Biochemist: The target is a DUF2624 domain-containing protein from Bacillaceae: MKIVQQIVNKKVNNITPKELLKYSKQYNIPITDQQAHTLVSVIRQQPVNIYNLEERRNLIKQIAQVTDRETARRVNELFQQLM

The starting nanobody, numbered sequentially, is: QVQLQESGGGLVQPGGSLRLSCAASGSFISLLGEGWYRQAPGKQREQVATIVLDAFIDYADSVKGRFTISRDNAKNTVYLQMNSLKPEDTAVYYCNAIYRLTKYSKGESWGQGTQVTVSS

This is the structural model for those sequences.
Amino acid sequence: MKIVQQIVNKKVNNITPKELLKYSKQYNIPITDQQAHTLVSVIRQQPVNIYNLEERRNLIKQIAQVTDRETARRVNELFQQLM
Amino acid sequence: QVQLQESGGGLVQPGGSLRLSCAASGSFISLLGEGWYRQAPGKQREQVATIVLDAFIDYADSVKGRFTISRDNAKNTVYLQMNSLKPEDTAVYYCNAIYRLTKYSKGESWGQGTQVTVSS
Repeated sequence: MKIVQQIVNKKVNNITPKELLKYSKQYNIPITDQQAHTLVSVIRQQPVNIYNLEERRNLIKQIAQVTDRETARRVNELFQQLM
Repeated sequence: QVQLQESGGGLVQPGGSLRLSCAASGSFISLLGEGWYRQAPGKQREQVATIVLDAFIDYADSVKGRFTISRDNAKNTVYLQMNSLKPEDTAVYYCNAIYRLTKYSKGESWGQGTQVTVSS
């Protein structure tokens, strides 16, 4: 469904640290302010298509590196709901 | 599998307001996305506002700050509050839903459309 994919990719690629912290609290996936800023910087340098498997796996790997494996696993679960 | 019923369209003067409603019914596992599109005579249908997973909201640039999409989960109803209406907003407005039918399949439904006319 093209519009949902476009909206998800647009949000991910343009997310701000404030928004990321808001969603982290909403989905009970706690991250620090510093982690939020770091993740946003990573995404801005390497925009992602969440619906591309290789690109999604790379983003999840980077999330694990900035935070931890459990946080990355939970984020991947959220992405899977969109698939 | 999902039926959508729009309501709330009509004739309004420039600067006025309308609230569109779209009630979803039928069989589905979950709603993935819901939104409003519009089509003016002689133009292509365009996205107006979409809400994904009750959280991620996107608006067309032309309606930002004037329109607000929201959802009532208890009623399975999505709303479009349209304020500061302009003649350029005149169109047939369509509700759209994207939903999960099974673990492996998704569906999409459209409403029949409701006319919004902004004219003095």

Structural biologist: The structures and binding effects, however plausible, are all computed rather than measured.

Biochemist: Take Thr50Phe + Leu53Arg + Phe56Leu, in CDR2. The old residues touch target Ile7, Leu82 and Tyr23, respectively. Does this raise binding?

Structural biologist: It does in the prediction, so this becomes the parent sequence. Phe50 covers target Ile3 as well as Ile7, Arg53 keeps Leu82, and Leu56 lies against Val8 and Lys11. Fuller coverage of a hydrophobic helix face probably helps, though no single edit can take the credit.

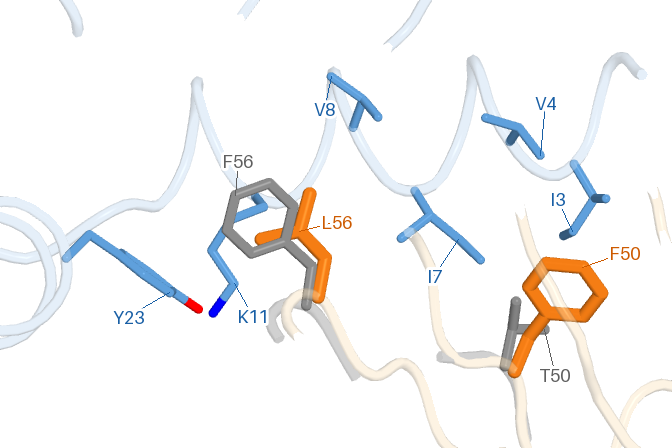
Phe56Leu and Thr50Phe near target Ile3, Ile7, Val8 and Tyr23, with old side chains gray, new ones orange and target residues blue. Each close-up shows one of several predicted models, with close polar atoms joined by dashes; the text goes by what most predictions agree on, which may be fewer bonds.

Biochemist: Phe50Leu + Leu56Ile + Arg100Thr alters two of those positions, plus a CDR3 arginine that hydrogen-bonds to the backbone of target Met83. Does binding go down?

Structural biologist: Yes, predicted binding falls sharply. No reliable pose emerges, so there are no new contacts to interpret. Losing the ring at 50 may contribute.

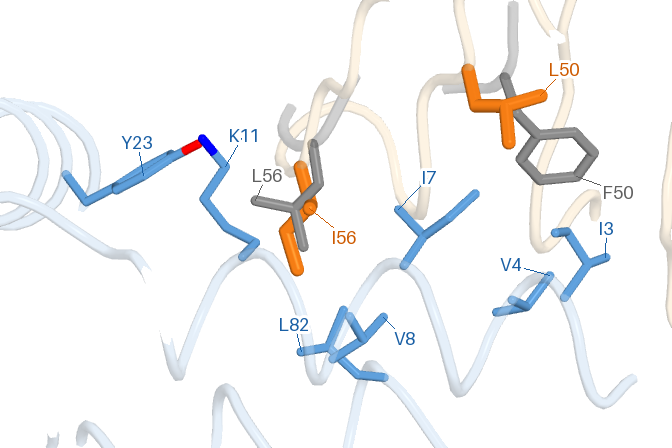
Leu56Ile and Phe50Leu near target Ile3, Ile7, Val8 and Lys11.

Biochemist: What do you expect from Leu56Tyr + Arg100Gly + Glu108Phe? Leu56 rests on target Val8 and Lys11, Arg100 bonds to Met83, and Glu108 in CDR3 grazes Met1.

Structural biologist: Probably much weaker binding. The binder cannot be placed with confidence. Tyrosine might crowd the helix, and glycine might loosen CDR3.

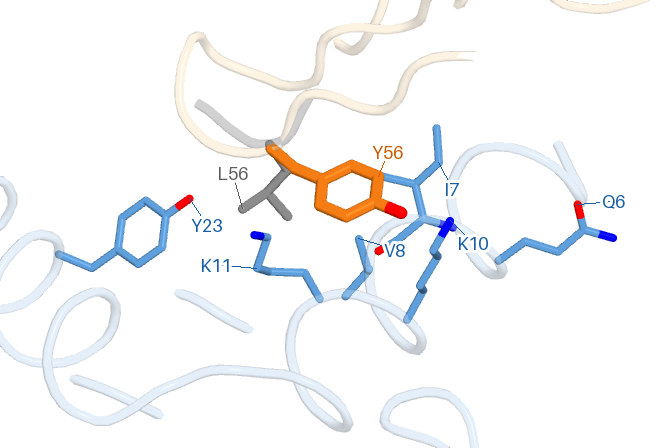
Leu56Tyr laid onto the earlier pose, near target Val8, Lys11 and Tyr23.

Biochemist: Arg100Phe alone gives up that hydrogen bond to target Met83, so it would impair recognition. True?

Structural biologist: Not true; predicted recognition improves, and the edit is kept. Phe100 lies against Met83, and binder Leu32 gains contact with target Val4 and Leu82. Methionine pairs well with aromatic rings, and this nonpolar packing seems to outweigh the lost bond.

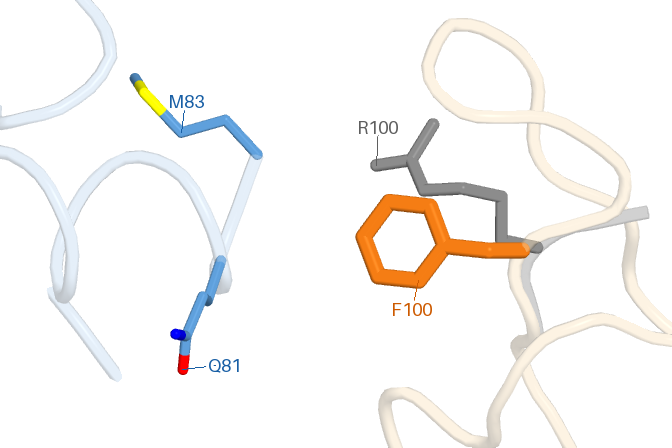
Arg100Phe beside target Gln81 and Met83.

Biochemist: Is Leu32Met + Arg53Tyr + Phe100Ser better or worse than the parent sequence? Leu32, in CDR1, touches target Val4 and Leu82, Arg53 touches Leu82, and Phe100 touches Met83.

Structural biologist: Far worse, as modelled. Met32 shifts to target Met1, while Tyr53 takes over Val4 and Leu82. Ser100 makes no lasting contact, and binder Lys106 loses its hydrogen bond to Met83. Releasing the target's C-terminus is a plausible cost.

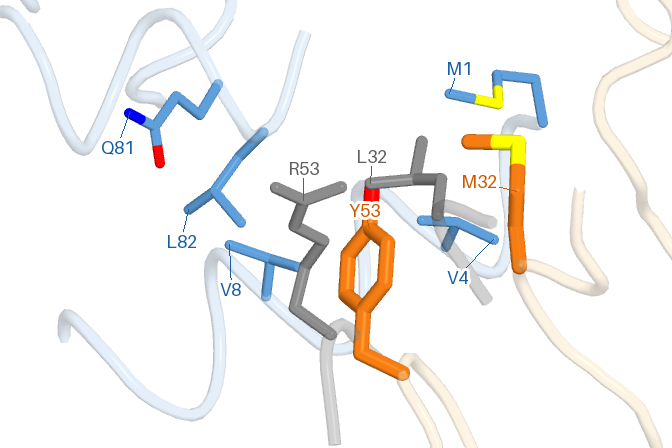
Arg53Tyr and Leu32Met near target Met1, Val4 and Leu82.

Biochemist: Does Phe50Thr + Ala55Gly + Phe100Tyr reduce affinity? Phe50 covers target Ile3 and Ile7, Ala55 in CDR2 brushes Tyr23 and Tyr27, and Phe100 meets Met83.

Structural biologist: Yes, it reduces predicted affinity. Thr50 reaches only Ile7, Gly55 holds nothing steadily, and Tyr100 hydrogen-bonds to the Met83 backbone in place of packing. The combined loss of nonpolar contact probably matters.

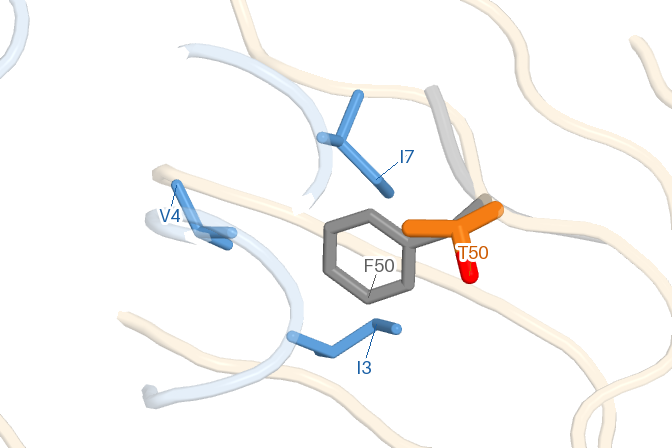
Phe50Thr beside target Ile3, Val4 and Ile7.

Biochemist: Ala55Ser changes just the residue brushing target Tyr23 and Tyr27. Does it raise binding?

Structural biologist: It doesn't; predicted binding is about flat, and the parent sequence stays. Ser55 hydrogen-bonds to Tyr27 and, through its backbone, to Tyr23. These bonds may merely replace ones made with water.

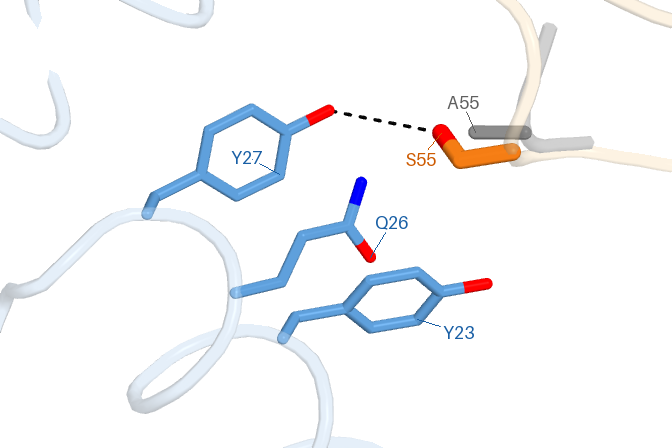
Ala55Ser near target Tyr23, Gln26 and Tyr27.

Biochemist: After Phe50Ser, which replaces the ring over target Ile3 and Ile7, does binding go down?

Structural biologist: Yes, steeply in the prediction, and no trustworthy pose remains. This single edit shows that position 50 matters, presumably because a small polar side chain cannot bury both isoleucines.

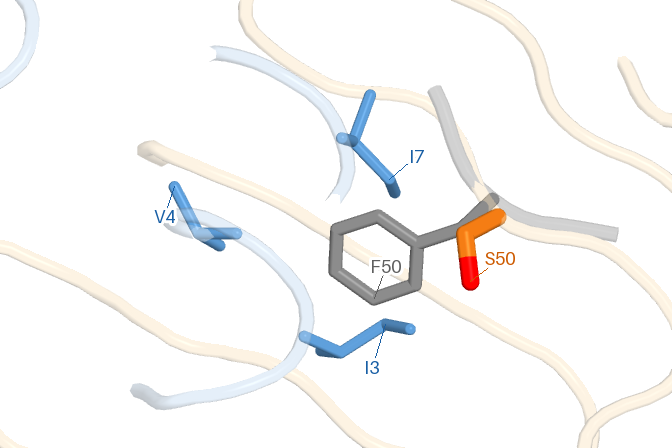
Phe50Ser beside target Ile3, Val4 and Ile7.

Biochemist: What is expected of Leu32Val, where leucine spans target Val4 and Leu82?

Structural biologist: Probably diminished binding. Val32 touches Met1 and Val4 but misses Leu82. It seems too short to bridge the two helices.

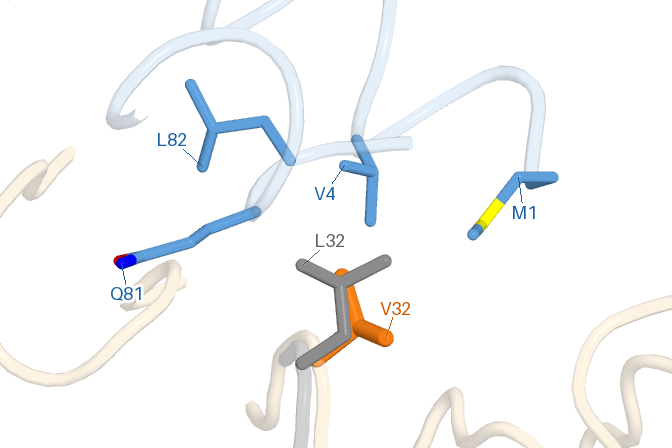
Leu32Val near target Met1, Val4 and Leu82.

Biochemist: Val52 in CDR2 sits on target Val4 and Ile7. Val52Leu would impair recognition: true?

Structural biologist: True, by the prediction. Leu52 keeps both contacts, but binder Leu32 loses target Leu82 and binder Leu56 loses Val8. The extra bulk may prop the surfaces apart.

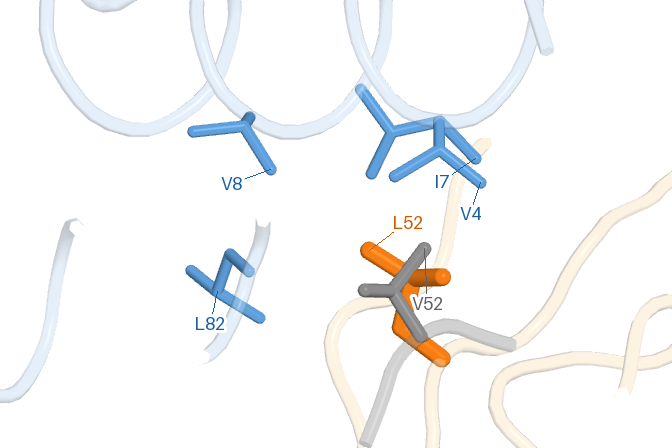
Val52Leu near target Val4, Ile7 and Val8.

Biochemist: Is Val52Ile + Asp58Glu + Ile98Glu better or worse? Val52 touches target Val4 and Ile7, Asp58 touches Ile7 and forms a salt bridge with Lys10, and Ile98 in CDR3 meets Met1.

Structural biologist: Predicted to be much worse, with no dependable pose. Putting a charge against the target's nonpolar N-terminal residues is one suspect, and crowding at 52 is another.

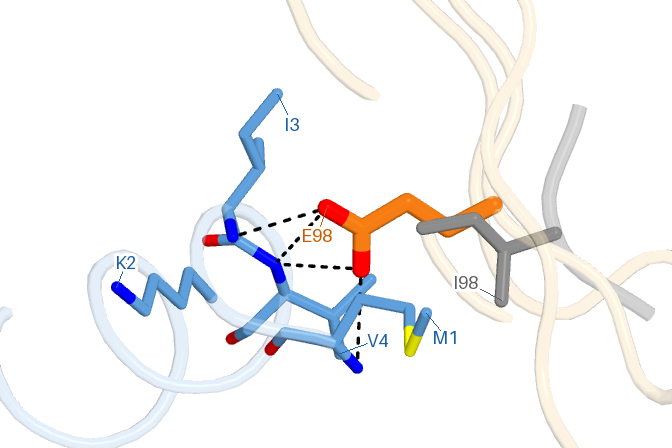
Ile98Glu near target Met1, Lys2, Ile3 and Val4.

Biochemist: Gly33Leu + Asp54Leu changes a CDR1 and a CDR2 residue, neither in steady contact with the target. Does it reduce affinity?

Structural biologist: No, it raises predicted affinity, and both edits are carried forward. Leu33 covers target Ile3 and Val4. Leu54 nestles among Tyr27, Leu78 and Leu82, with a backbone hydrogen bond to Tyr27. Binder Gln47 gains a hydrogen bond to target Gln6, while Val52 loses Val4. Two idle positions now bury hydrophobic surface, which likely explains the gain.

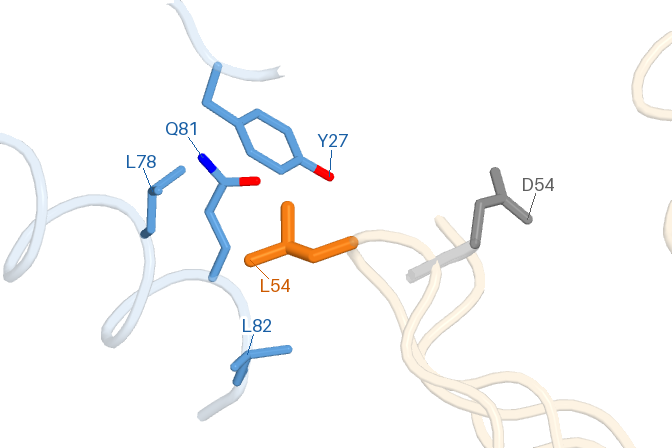
Asp54Leu near target Tyr27, Leu78 and Leu82, with the old binder laid onto the new pose.

Biochemist: Does Leu32Gln + Leu33Phe + Ile98Gln raise binding? Leu32 touches target Val4 and Leu82, Leu33 touches Ile3 and Val4, and Ile98 touches Met1.

Structural biologist: It doesn't; predicted binding drops greatly, and the pose becomes uncertain. Two polar amides probably suit this oily patch poorly, and the ring may not fit at 33.

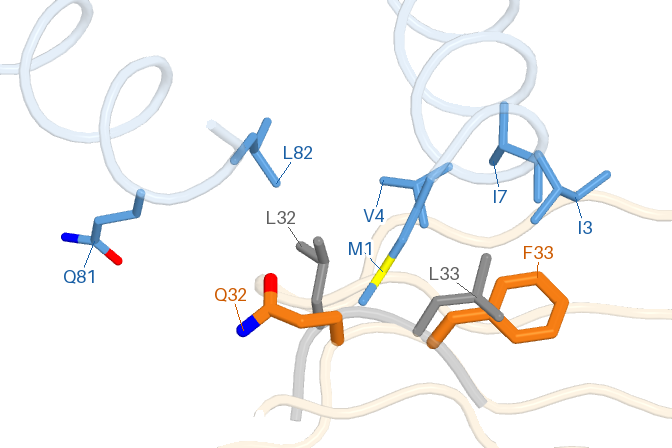
Leu33Phe and Leu32Gln near target Ile3, Val4 and Leu82.

Biochemist: With Leu32His alone, at that bridge between target Val4 and Leu82, does binding go down?

Structural biologist: Yes, the modelled loss is large. His32 retains only Val4, and binder Phe100 leaves Met83, although Leu54 picks up target Gln81. A flat, polar ring seems a poor substitute for leucine here.

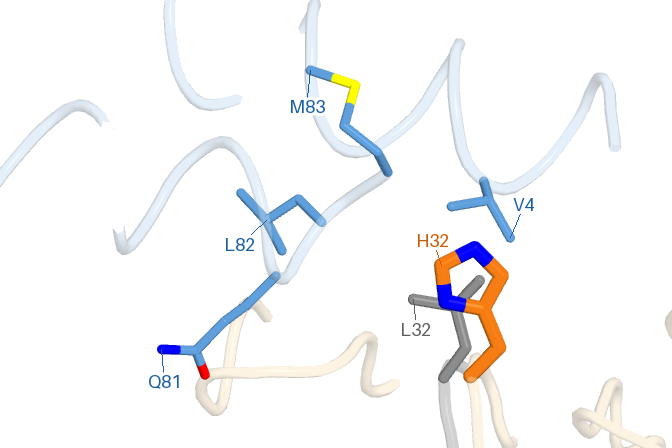
Leu32His near target Val4, Leu82 and Met83.

Biochemist: What do you expect from Leu32Ile + Ala55Gly + Asp58Asn? Leu32 spans target Val4 and Leu82, Ala55 skims Tyr23, Gln26 and Tyr27, and Asp58 touches Ile7 and pairs with Lys10.

Structural biologist: Probably greatly diminished binding. Ile32 misses Leu82, Gly55 only skims Tyr23, and neutral Asn58 keeps Ile7 but loses Lys10. Both the altered branching at 32 and the missing salt bridge could contribute.

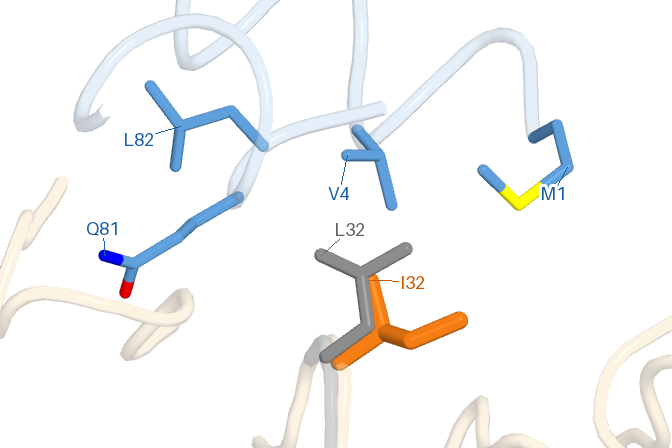
Leu32Ile near target Val4, Gln81 and Leu82.

Biochemist: Leu54 sits among target Tyr27, Leu78 and Leu82. Leu54His would impair recognition: true?

Structural biologist: True, predicted recognition is weaker. His54 finds no stable contact, though binder Arg53 regains target Leu82. The hydrophobic hollow apparently prefers an aliphatic side chain.

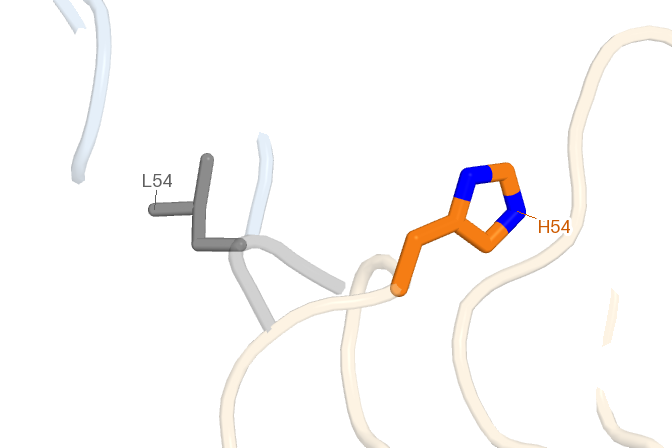
Leu54His, with the old binder laid onto the new pose and no target residue close enough to draw.

Biochemist: Is Phe50Asp + Leu54Phe better or worse? It replaces the ring on target Ile3 and Ile7 and the leucine in that hollow.

Structural biologist: Much worse, computationally. Asp50 touches only Ile7, binder Gln47 loses target Ile3 and Gln6, and Phe54 stays out of the hollow. Charge beside the isoleucines is probably costly, and position 54 may need leucine's shape as well as its hydrophobicity.

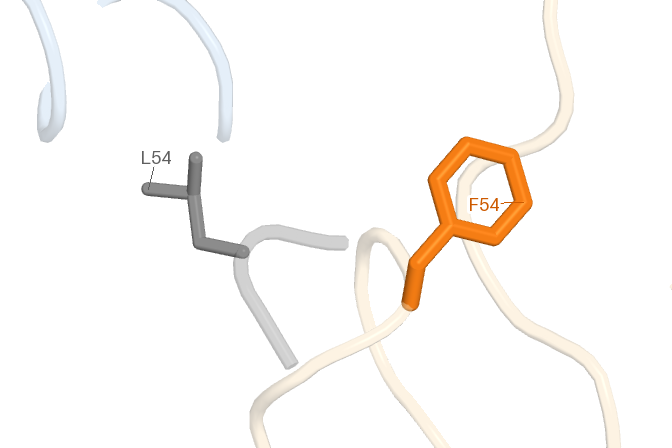
Leu54Phe, with the old binder laid onto the new pose and no target residue within drawing range.

Biochemist: Does Leu32Phe + Arg53Lys + Ile57Pro reduce affinity? Leu32 touches target Val4 and Leu82, Arg53 now rests on Gln81, and Ile57 hardly reaches Lys11.

Structural biologist: Yes, predicted affinity falls a long way, with no credible pose to inspect. Phenylalanine may overfill position 32, or proline may distort the end of CDR2.

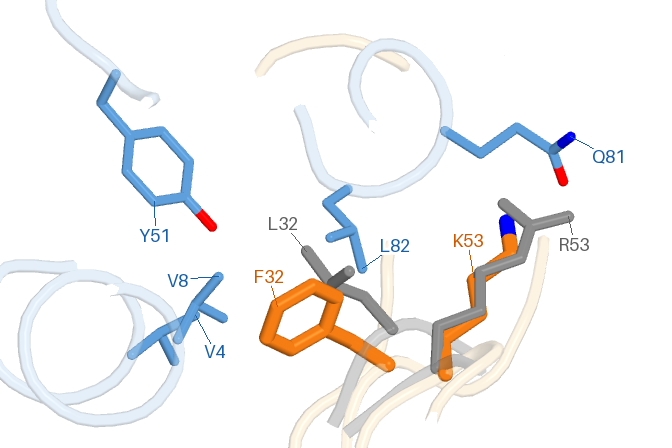
Leu32Phe and Arg53Lys near target Val4, Gln81 and Leu82.

Biochemist: Does Ala55Ser + Leu56Ile + Tyr104Thr raise binding? Ala55 skims target Tyr23, Gln26 and Tyr27, Leu56 now touches Val8, Tyr23 and Leu82, and Tyr104 in CDR3 has no steady partner.

Structural biologist: It does in the prediction, and all three are kept. Ile56 lies against Lys11 and Leu82, Ser55 brushes Tyr23 and Gln26, and Thr104 stays off the target. These contacts don't explain the gain.

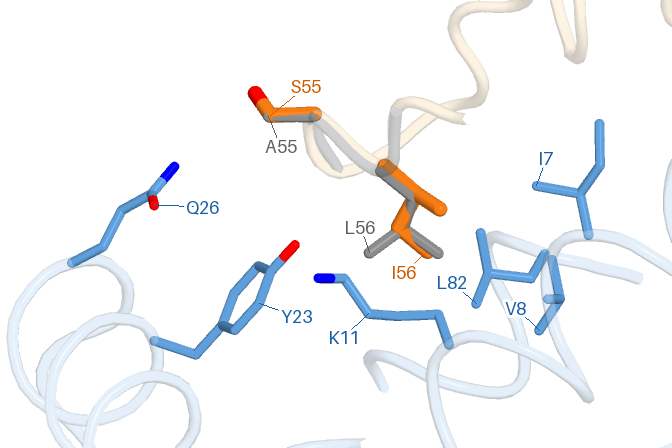
Leu56Ile and Ala55Ser near target Lys11, Tyr23, Gln26 and Leu82.

Biochemist: Which design is best overall?

Structural biologist: That one, predicted to bind far better than the start and with a confidently modelled interface. It carries Gly33Leu + Thr50Phe + Leu53Arg + Asp54Leu + Ala55Ser + Phe56Ile + Arg100Phe + Tyr104Thr: QVQLQESGGGLVQPGGSLRLSCAASGSFISLLLEGWYRQAPGKQREQVAFIVRLSIIDYADSVKGRFTISRDNAKNTVYLQMNSLKPEDTAVYYCNAIYFLTKTSKGESWGQGTQVTVSS

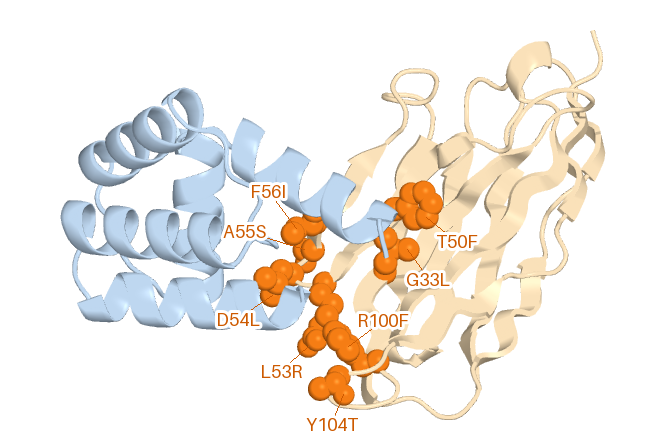
The final complex, target pale blue and binder pale orange, with side chains that differ from the start as orange spheres.

Biochemist: So what does this target want from a binder?

Structural biologist: The predictions favor closely fitted hydrophobic side chains. On the target's first helix, that means binder Phe50 over Ile3 and Ile7, Leu33 over Ile3 and Val4, and a compact Val52 on Ile7. Binder Leu32 bridges target Val4 and Leu82, while Leu54 fills the hollow formed by Tyr27, Leu78 and Leu82. Binder Ile98 and Phe100 cover target Met1 and Met83, respectively.

Around that core, the best design pairs binder Asp58 with target Lys10, Gln47 with Gln6, and Arg53 with the Gln81 backbone, though no single edit tests these. The predictions disfavor small polar or charged residues at 50, extra bulk at 52, and every tested replacement for leucine at 32 or 54. Extra hydrogen bonds at 55 alone bring no predicted benefit.